# Tuning a minibinder against ribosomal RNA large subunit methyltransferase H

The target was ribosomal RNA large subunit methyltransferase H from Veillonella.

Target sequence: MKFSIYCIGKLKEPYLREGVAEFVKRLQPYGGVTITELPESKLGDKPSPSDKQKALYDEGQRLLKYCNPQAFVVLLDVYGKQMSSEELAKRISELEVQGHSEMIFFIGGAFGVSEELRQRAQWKLSISPMTFTHQMVRLVLVEQLYRACKINRNEPYHW

Starting binder: HELPPDELAFRRMIARIFYIFVKQYTRRLEEEGGFNNEEGREMLRIYEEMDRIMRETGGNFSQEEAERMRELFYRYLRAAQRRYLRQEAEANQ

Here is the predicted structure of the unmutated complex.
Amino acid sequence: MKFSIYCIGKLKEPYLREGVAEFVKRLQPYGGVTITELPESKLGDKPSPSDKQKALYDEGQRLLKYCNPQAFVVLLDVYGKQMSSEELAKRISELEVQGHSEMIFFIGGAFGVSEELRQRAQWKLSISPMTFTHQMVRLVLVEQLYRACKINRNEPYHW
Amino acid sequence: HELPPDELAFRRMIARIFYIFVKQYTRRLEEEGGFNNEEGREMLRIYEEMDRIMRETGGNFSQEEAERMRELFYRYLRAAQRRYLRQEAEANQ
Repeated sequence: MKFSIYCIGKLKEPYLREGVAEFVKRLQPYGGVTITELPESKLGDKPSPSDKQKALYDEGQRLLKYCNPQAFVVLLDVYGKQMSSEELAKRISELEVQGHSEMIFFIGGAFGVSEELRQRAQWKLSISPMTFTHQMVRLVLVEQLYRACKINRNEPYHW
Repeated sequence: HELPPDELAFRRMIARIFYIFVKQYTRRLEEEGGFNNEEGREMLRIYEEMDRIMRETGGNFSQEEAERMRELFYRYLRAAQRRYLRQEAEANQ
């Protein structure tokens, strides 16, 4: 399974960049992971609800534009399903058996995600609160993917 | 079973990263008075345990200590998620 992560914004903290980079390296034998960072929407002071909705729509359209239409799409959402590492590993294995070769993970920006992106998502996965920065969500996601790959291959990672 | 040295170094690095995040986020919550509910107090207790381990080891975690730090980090995330959902429910009243 190839993993693709699309997210809004950059990793600003050096320690987060180092951690994410190491997981990306370690995921190569399992099909690899790519991370695409899109620009954050720029809004003025105290944006209106209409300004926020427009920003979400624009972010959603940019994300959907880069999306392989045959990929299995997962949205990171605080209201989504929480899964154990064993459950996530099982779901990835089932998708491989069903003939999926790519999973796409969307991490939205500060204002959440567009309705169009929600409708494209085939799963909604919860791994952290939305008030955490997209940066920590990214680290947690790559760690969970790595753990799932180790579980699916009966390789030691936990004790 | 003993881990290879590069695997132990990797797990130490990740455990330190988890600690740094939890420390920074807990400071932010403290500044906002975020410990006035059960979820916030749980997050504080988890931070305090991670901080104790960090101080006692200097970040040179054994394999067991690194796994404990990871376990505590995910417990912290789950508590933070419950706190967030509670706040959302209250804001929508």

All structures and outcomes here were predicted by computer, and none was confirmed by experiment.

## Around the target's P129 and F132

Round 1 introduced L3→F + A80→H into the starting binder, the first baseline. L3 had no stable contact, and A80 only grazed target P129. The predicted effect was neutral, so the baseline stayed. F3 reached target P156 and W159, and H80 met target F132, but these additions brought no evident benefit.

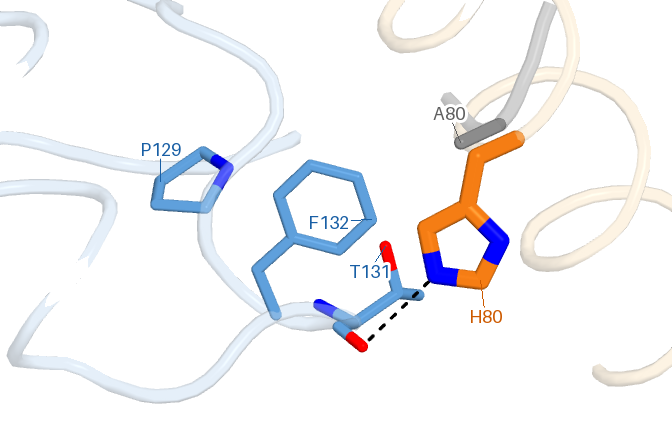
A80→H near target P129, T131 and F132, with the old side chain gray, the new one orange and target residues blue. The close-ups each come from a single predicted structure, whose polar contacts are dashed; the text goes by what most predictions agree on, which may be fewer bonds.

In round 2, L77→E + L85→A replaced helix 3 leucines resting on target F132 and Y79, respectively. The pair was computed to be unfavorable and was dropped. E77 only skimmed target I127, S128 and P129, while A85 lost contact. Giving up two hydrophobic contacts, one in exchange for a charge, probably explained the decline.

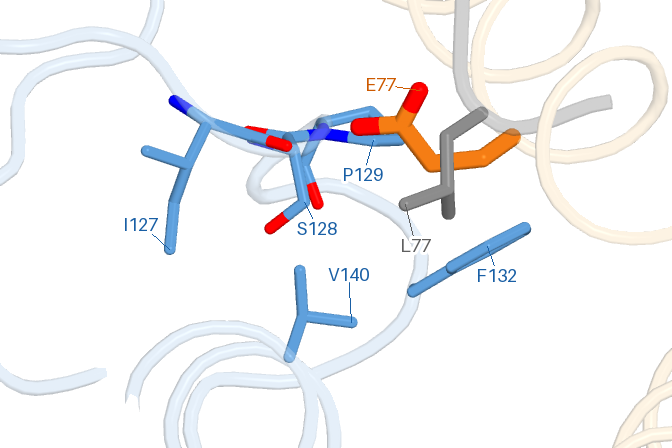
L77→E with target I127, S128, P129, F132 and V140.

## Helix 1 and the binder's N-terminus

Round 3 tested E7→R + F18→P. E7 had formed a salt bridge with target R26, and F18 had lain against target L139. These substitutions were expected to reduce affinity and were discarded. R7 turned to target H158 and W159, forming hydrogen bonds, while P18 had no lasting partner. The lost salt bridge could have been responsible, as could proline's tendency to disrupt helices.

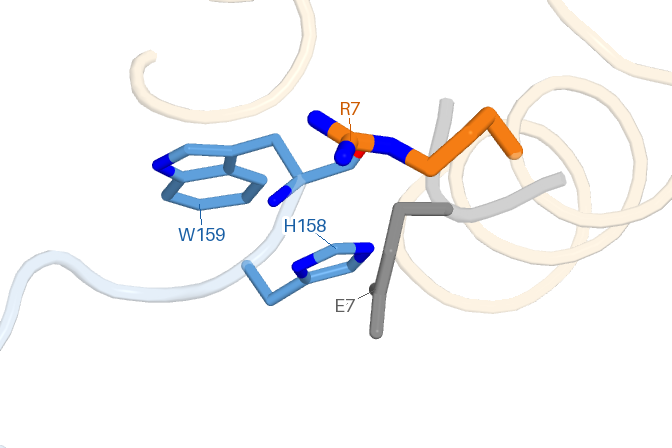
E7→R near target H158 and W159, with the old binder superimposed on the new pose.

Round 4 combined R11→Q + I17→V. R11 had touched target Y157 and W159 and hydrogen-bonded to the Y157 backbone; I17 had contacted target Y15. Predicted affinity hardly moved, and the baseline stood. Q11 retained target W159 and V17 retained target Y15, suggesting that smaller side chains sufficed.

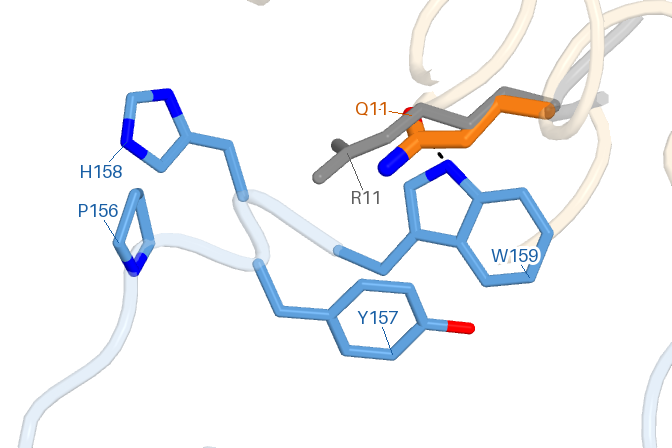
R11→Q beside target P156, Y157, H158 and W159.

With R11→F + F21→V, round 5 changed the same arginine and a phenylalanine lying on target F132 and M136. The computed outcome was again neutral, and neither was kept. F11 lay against target Y157 and W159 without the hydrogen bond, and V21 held both former partners. Both positions appeared tolerant.

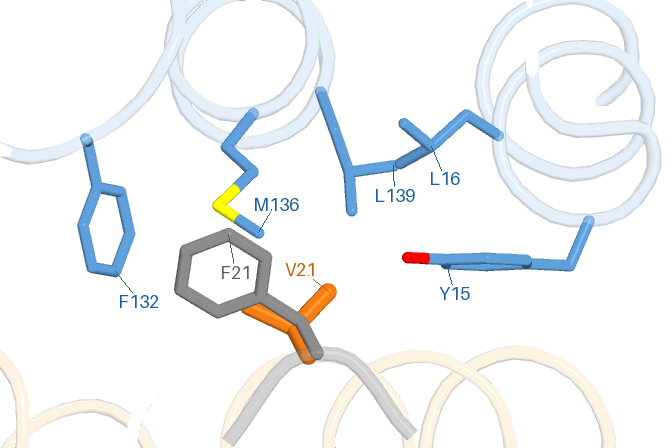
F21→V among target Y15, L16, F132, M136 and L139.

Round 6 made H1→F + L3→Y at two loop positions lacking stable target contacts. No appreciable change in affinity was expected, leaving the baseline in place. F1 met target P156, while Y3 brushed target P156, Y157 and W159. As in round 1, aromatic rings on this possibly mobile end seemed to add little.

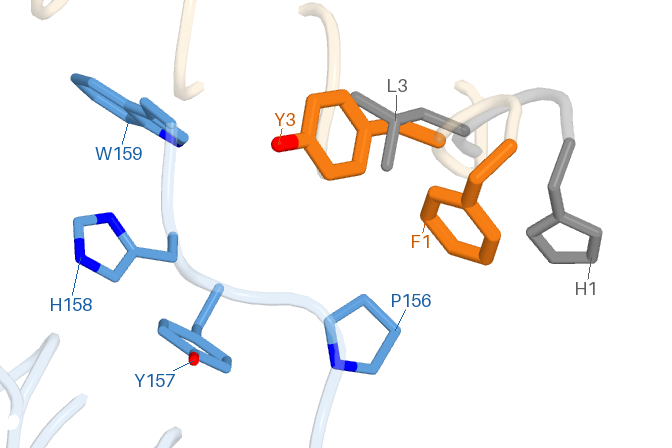
H1→F + L3→Y near target P156, Y157, H158 and W159.

In round 7, E7→R + M13→L altered the salt-bridge partner of target R26 and a methionine spanning target E18 and E22. The pair was set aside, having been computed to be unfavorable. R7 had no persistent contact, and L13 kept only target E22. Both designs carrying E7→R had declined, consistent with target R26 preferring an acidic neighbor, although neither isolated that substitution.

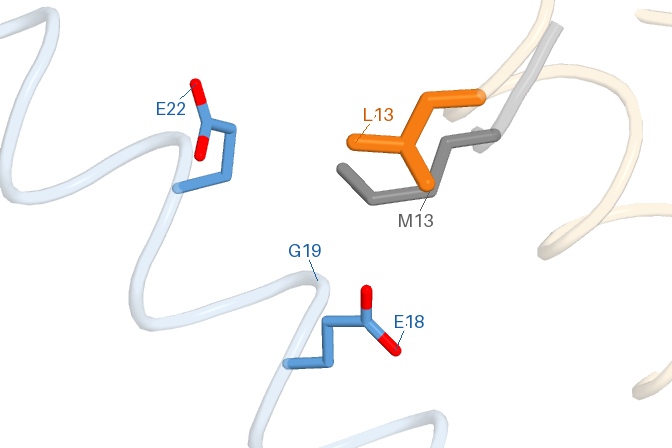
M13→L beside target E18, G19 and E22.

## Along helix 3 and toward the target's Y15

Round 8 paired R11→Q + Q81→K. R11 had engaged target Y157 and W159. Q81 had hydrogen-bonded to target Q82, S126 and the V78 backbone, and had touched target Q82 and P129. This combination was expected to enhance affinity and became the baseline. Q11 had no stable contact in this model, while K81 lay against target V78 and kept hydrogen bonds to target Q82 and S126. Lysine's hydrocarbon stem and hydrogen-donating tip may have suited that mixed surface. R11→Q had appeared in neutral round 4, which pointed toward K81 without proving its role.

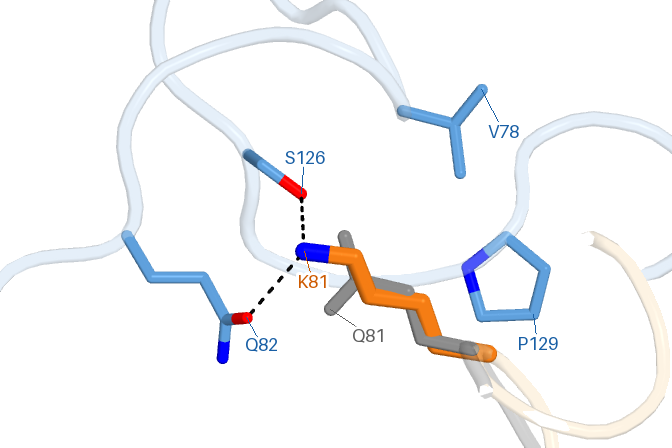
Q81→K with target V78, Q82, S126 and P129.

Round 9 tried Q63→E + E67→L, where neither original residue steadily touched the target. The pair was computed to be neutral and was not retained. Neither replacement made a lasting contact, and gains and losses elsewhere on the binder may have offset one another.

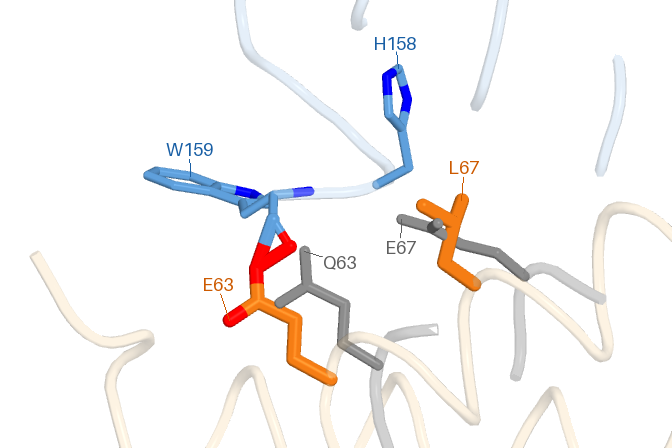
Q63→E + E67→L, shown with target H158 and W159.

For round 10, I20→L + E71→K changed an isoleucine on target Y15 and a glutamate without a regular partner. Expected affinity stayed about level, so the baseline remained. L20 preserved the contact with target Y15 and K71 stayed unengaged, plausibly leaving the interface much as it was.

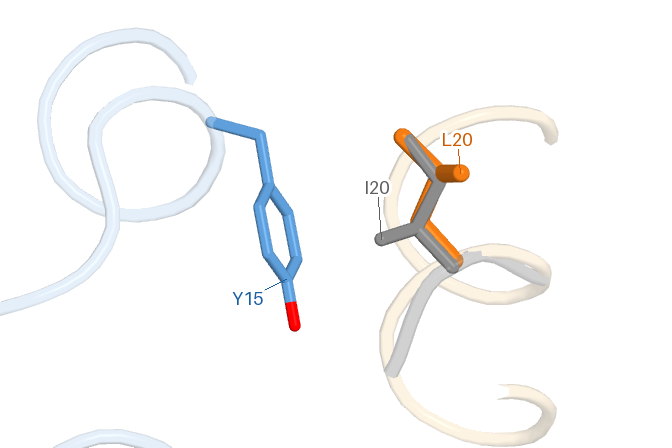
I20→L against target Y15.

Round 11 introduced I20→R + R70→F. I20 had rested on target Y15. R70 had formed a salt bridge with target E143 and touched target W159, but also sat near the positive target R147. Computed to be favorable, the pair joined Q11 and K81 in a new baseline. R20 still lay on target Y15, and F70 fitted against target E143 and W159. Binder Y74 gained packing with target Q144, and binder Y76 and L77 with target F132. Relieving repulsion and adding an aromatic surface may have outweighed the lost salt bridge, though R20 could also have contributed.

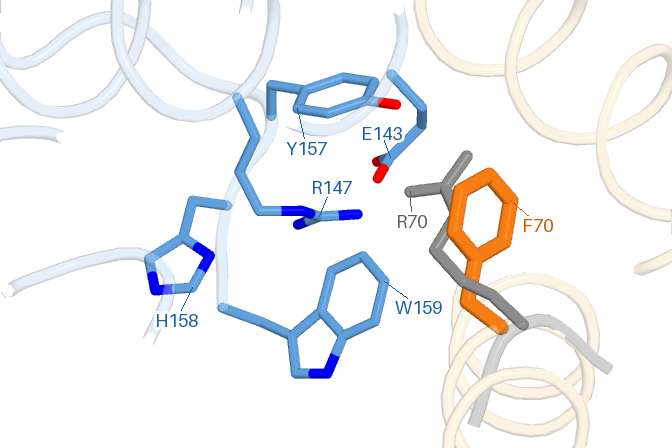
R70→F among target E143, R147, Y157, H158 and W159.

## The faces around the target's E143 and F23

Round 12 replaced two tyrosines through Y25→V + Y74→V. Y25 had hydrogen-bonded to target T131 and touched target F132. Y74 had lain across target V140, E143 and Q144, hydrogen-bonding to the last two. The pair was expected to reduce affinity sharply and was rejected. V25 contacted target F132 and M136, but V74 lost its hold on the target. Valine presumably lacked both the reach and the hydroxyl needed there.

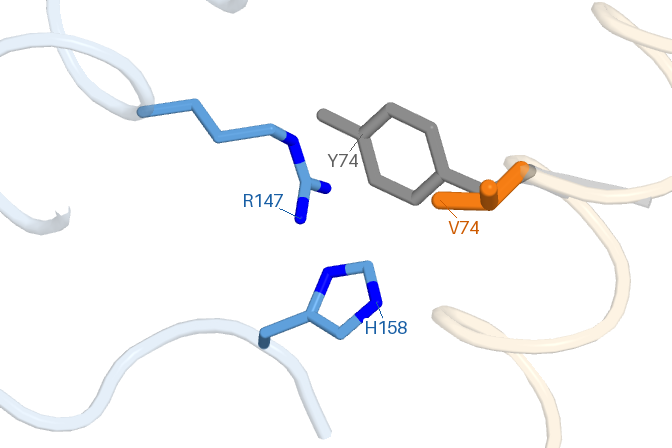
Y74→V near target R147 and H158, with the old binder superimposed on the new pose.

In round 13, I14→M + Y74→R changed an isoleucine on target F23 and the tyrosine bridging target V140, E143 and Q144. The result was computed to be strongly unfavorable, and the baseline held. M14 kept target F23 and added target W159. R74 lost the tyrosine's contacts and sat near target R147, so repulsion may have compounded the loss.

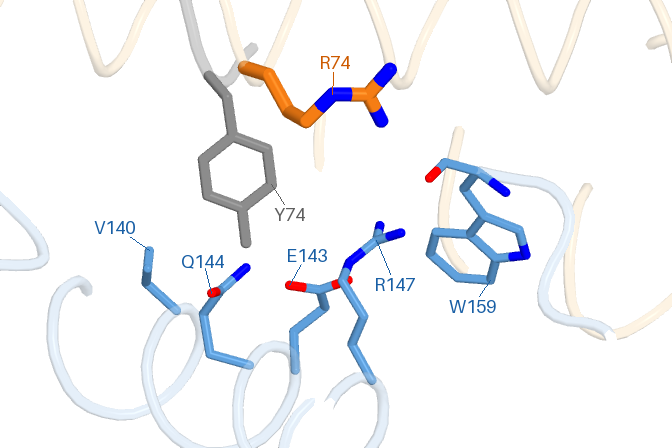
Y74→R with target V140, E143, Q144, R147 and W159.

Round 14 made E7→D + R20→E. In this baseline, E7 had formed salt bridges with target R26 and K150 and a hydrogen bond with target Y146, while R20 lay on target Y15. A large reduction in affinity was expected, and both substitutions were dropped. D7 kept only the bridge to target R26, probably being too short for the full network. E20 still touched target Y15, but its reversed charge could also have mattered.

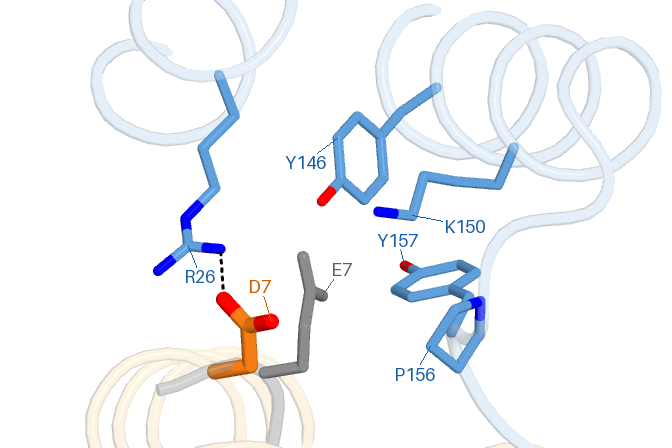
E7→D with target R26, Y146, K150, P156 and Y157.

Round 15 tested L3→R + Y74→L. L3 had by then settled on target P156, and Y74 still spanned target V140, E143 and Q144. This pair was computed to be highly unfavorable and went no further. R3 shifted to target W159, and L74 found no stable partner. Hydrophobicity alone apparently could not replace tyrosine's ring and hydrogen bonds, although every substitution at binder position 74 came with another change.

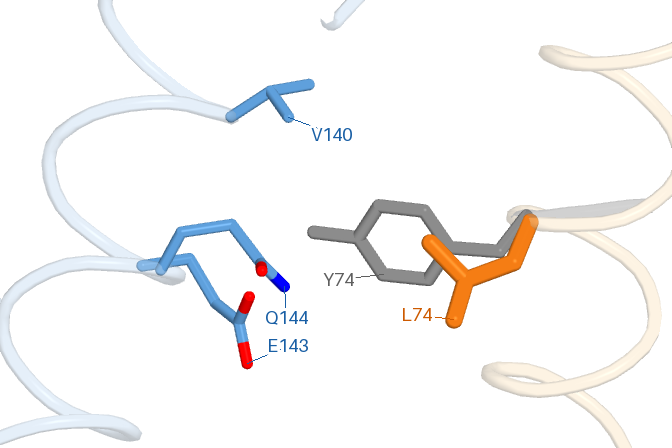
Y74→L beside target V140, E143 and Q144.

Round 16 combined I14→F + Y25→H. I14 had contacted target F23, and Y25 had engaged target T131 and F132. The pair was expected to reduce affinity greatly and was not adopted. F14 touched target G19, F23 and L139, while H25 kept target F132 but lost the hydrogen bond to target T131. That loss, shared with round 12, or crowding by the larger F14 may have been responsible.

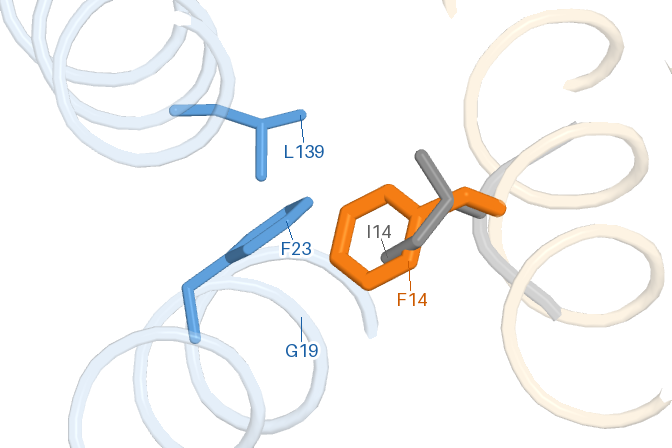
I14→F against target G19, F23 and L139.

## The interface as a whole

The best design came from round 11 and carried R11→Q + I20→R + R70→F + Q81→K. Its interface was confidently modelled, and it was computed to be far more favorable than the start.

Final binder: HELPPDELAFQRMIARIFYRFVKQYTRRLEEEGGFNNEEGREMLRIYEEMDRIMRETGGNFSQEEAERMFELFYRYLRAAKRRYLRQEAEANQ

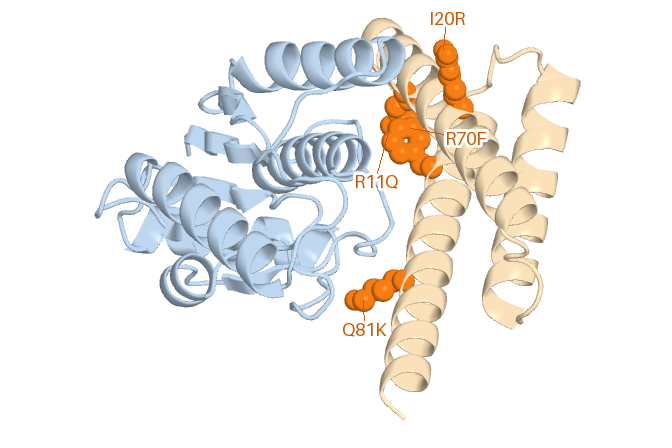
The final complex, with the target pale blue, the binder pale orange and side chains differing from the start shown as orange spheres.

Although substitutions were always tested in pairs, the predictions favored two apparent anchors on the binder: tyrosine at 74, bridging target V140, E143 and Q144, and glutamate at 7, reaching target R26, Y146 and K150. They also favored phenylalanine at 70 beside target W159, arginine at 20 on target Y15, and lysine at 81 near target V78, Q82 and S126.

Around these, the preferred designs kept binder I14, F18, L77 and L85 on nonpolar and aromatic surfaces, and binder Y25 hydrogen-bonded to target T131. Binder positions 11, 17 and 21 appeared tolerant, and extra aromatics at the N-terminus offered little. The predictions argued against replacing either tyrosine, shortening or reversing the acid at 7, placing positive charge near target R147, and putting proline within helix 1.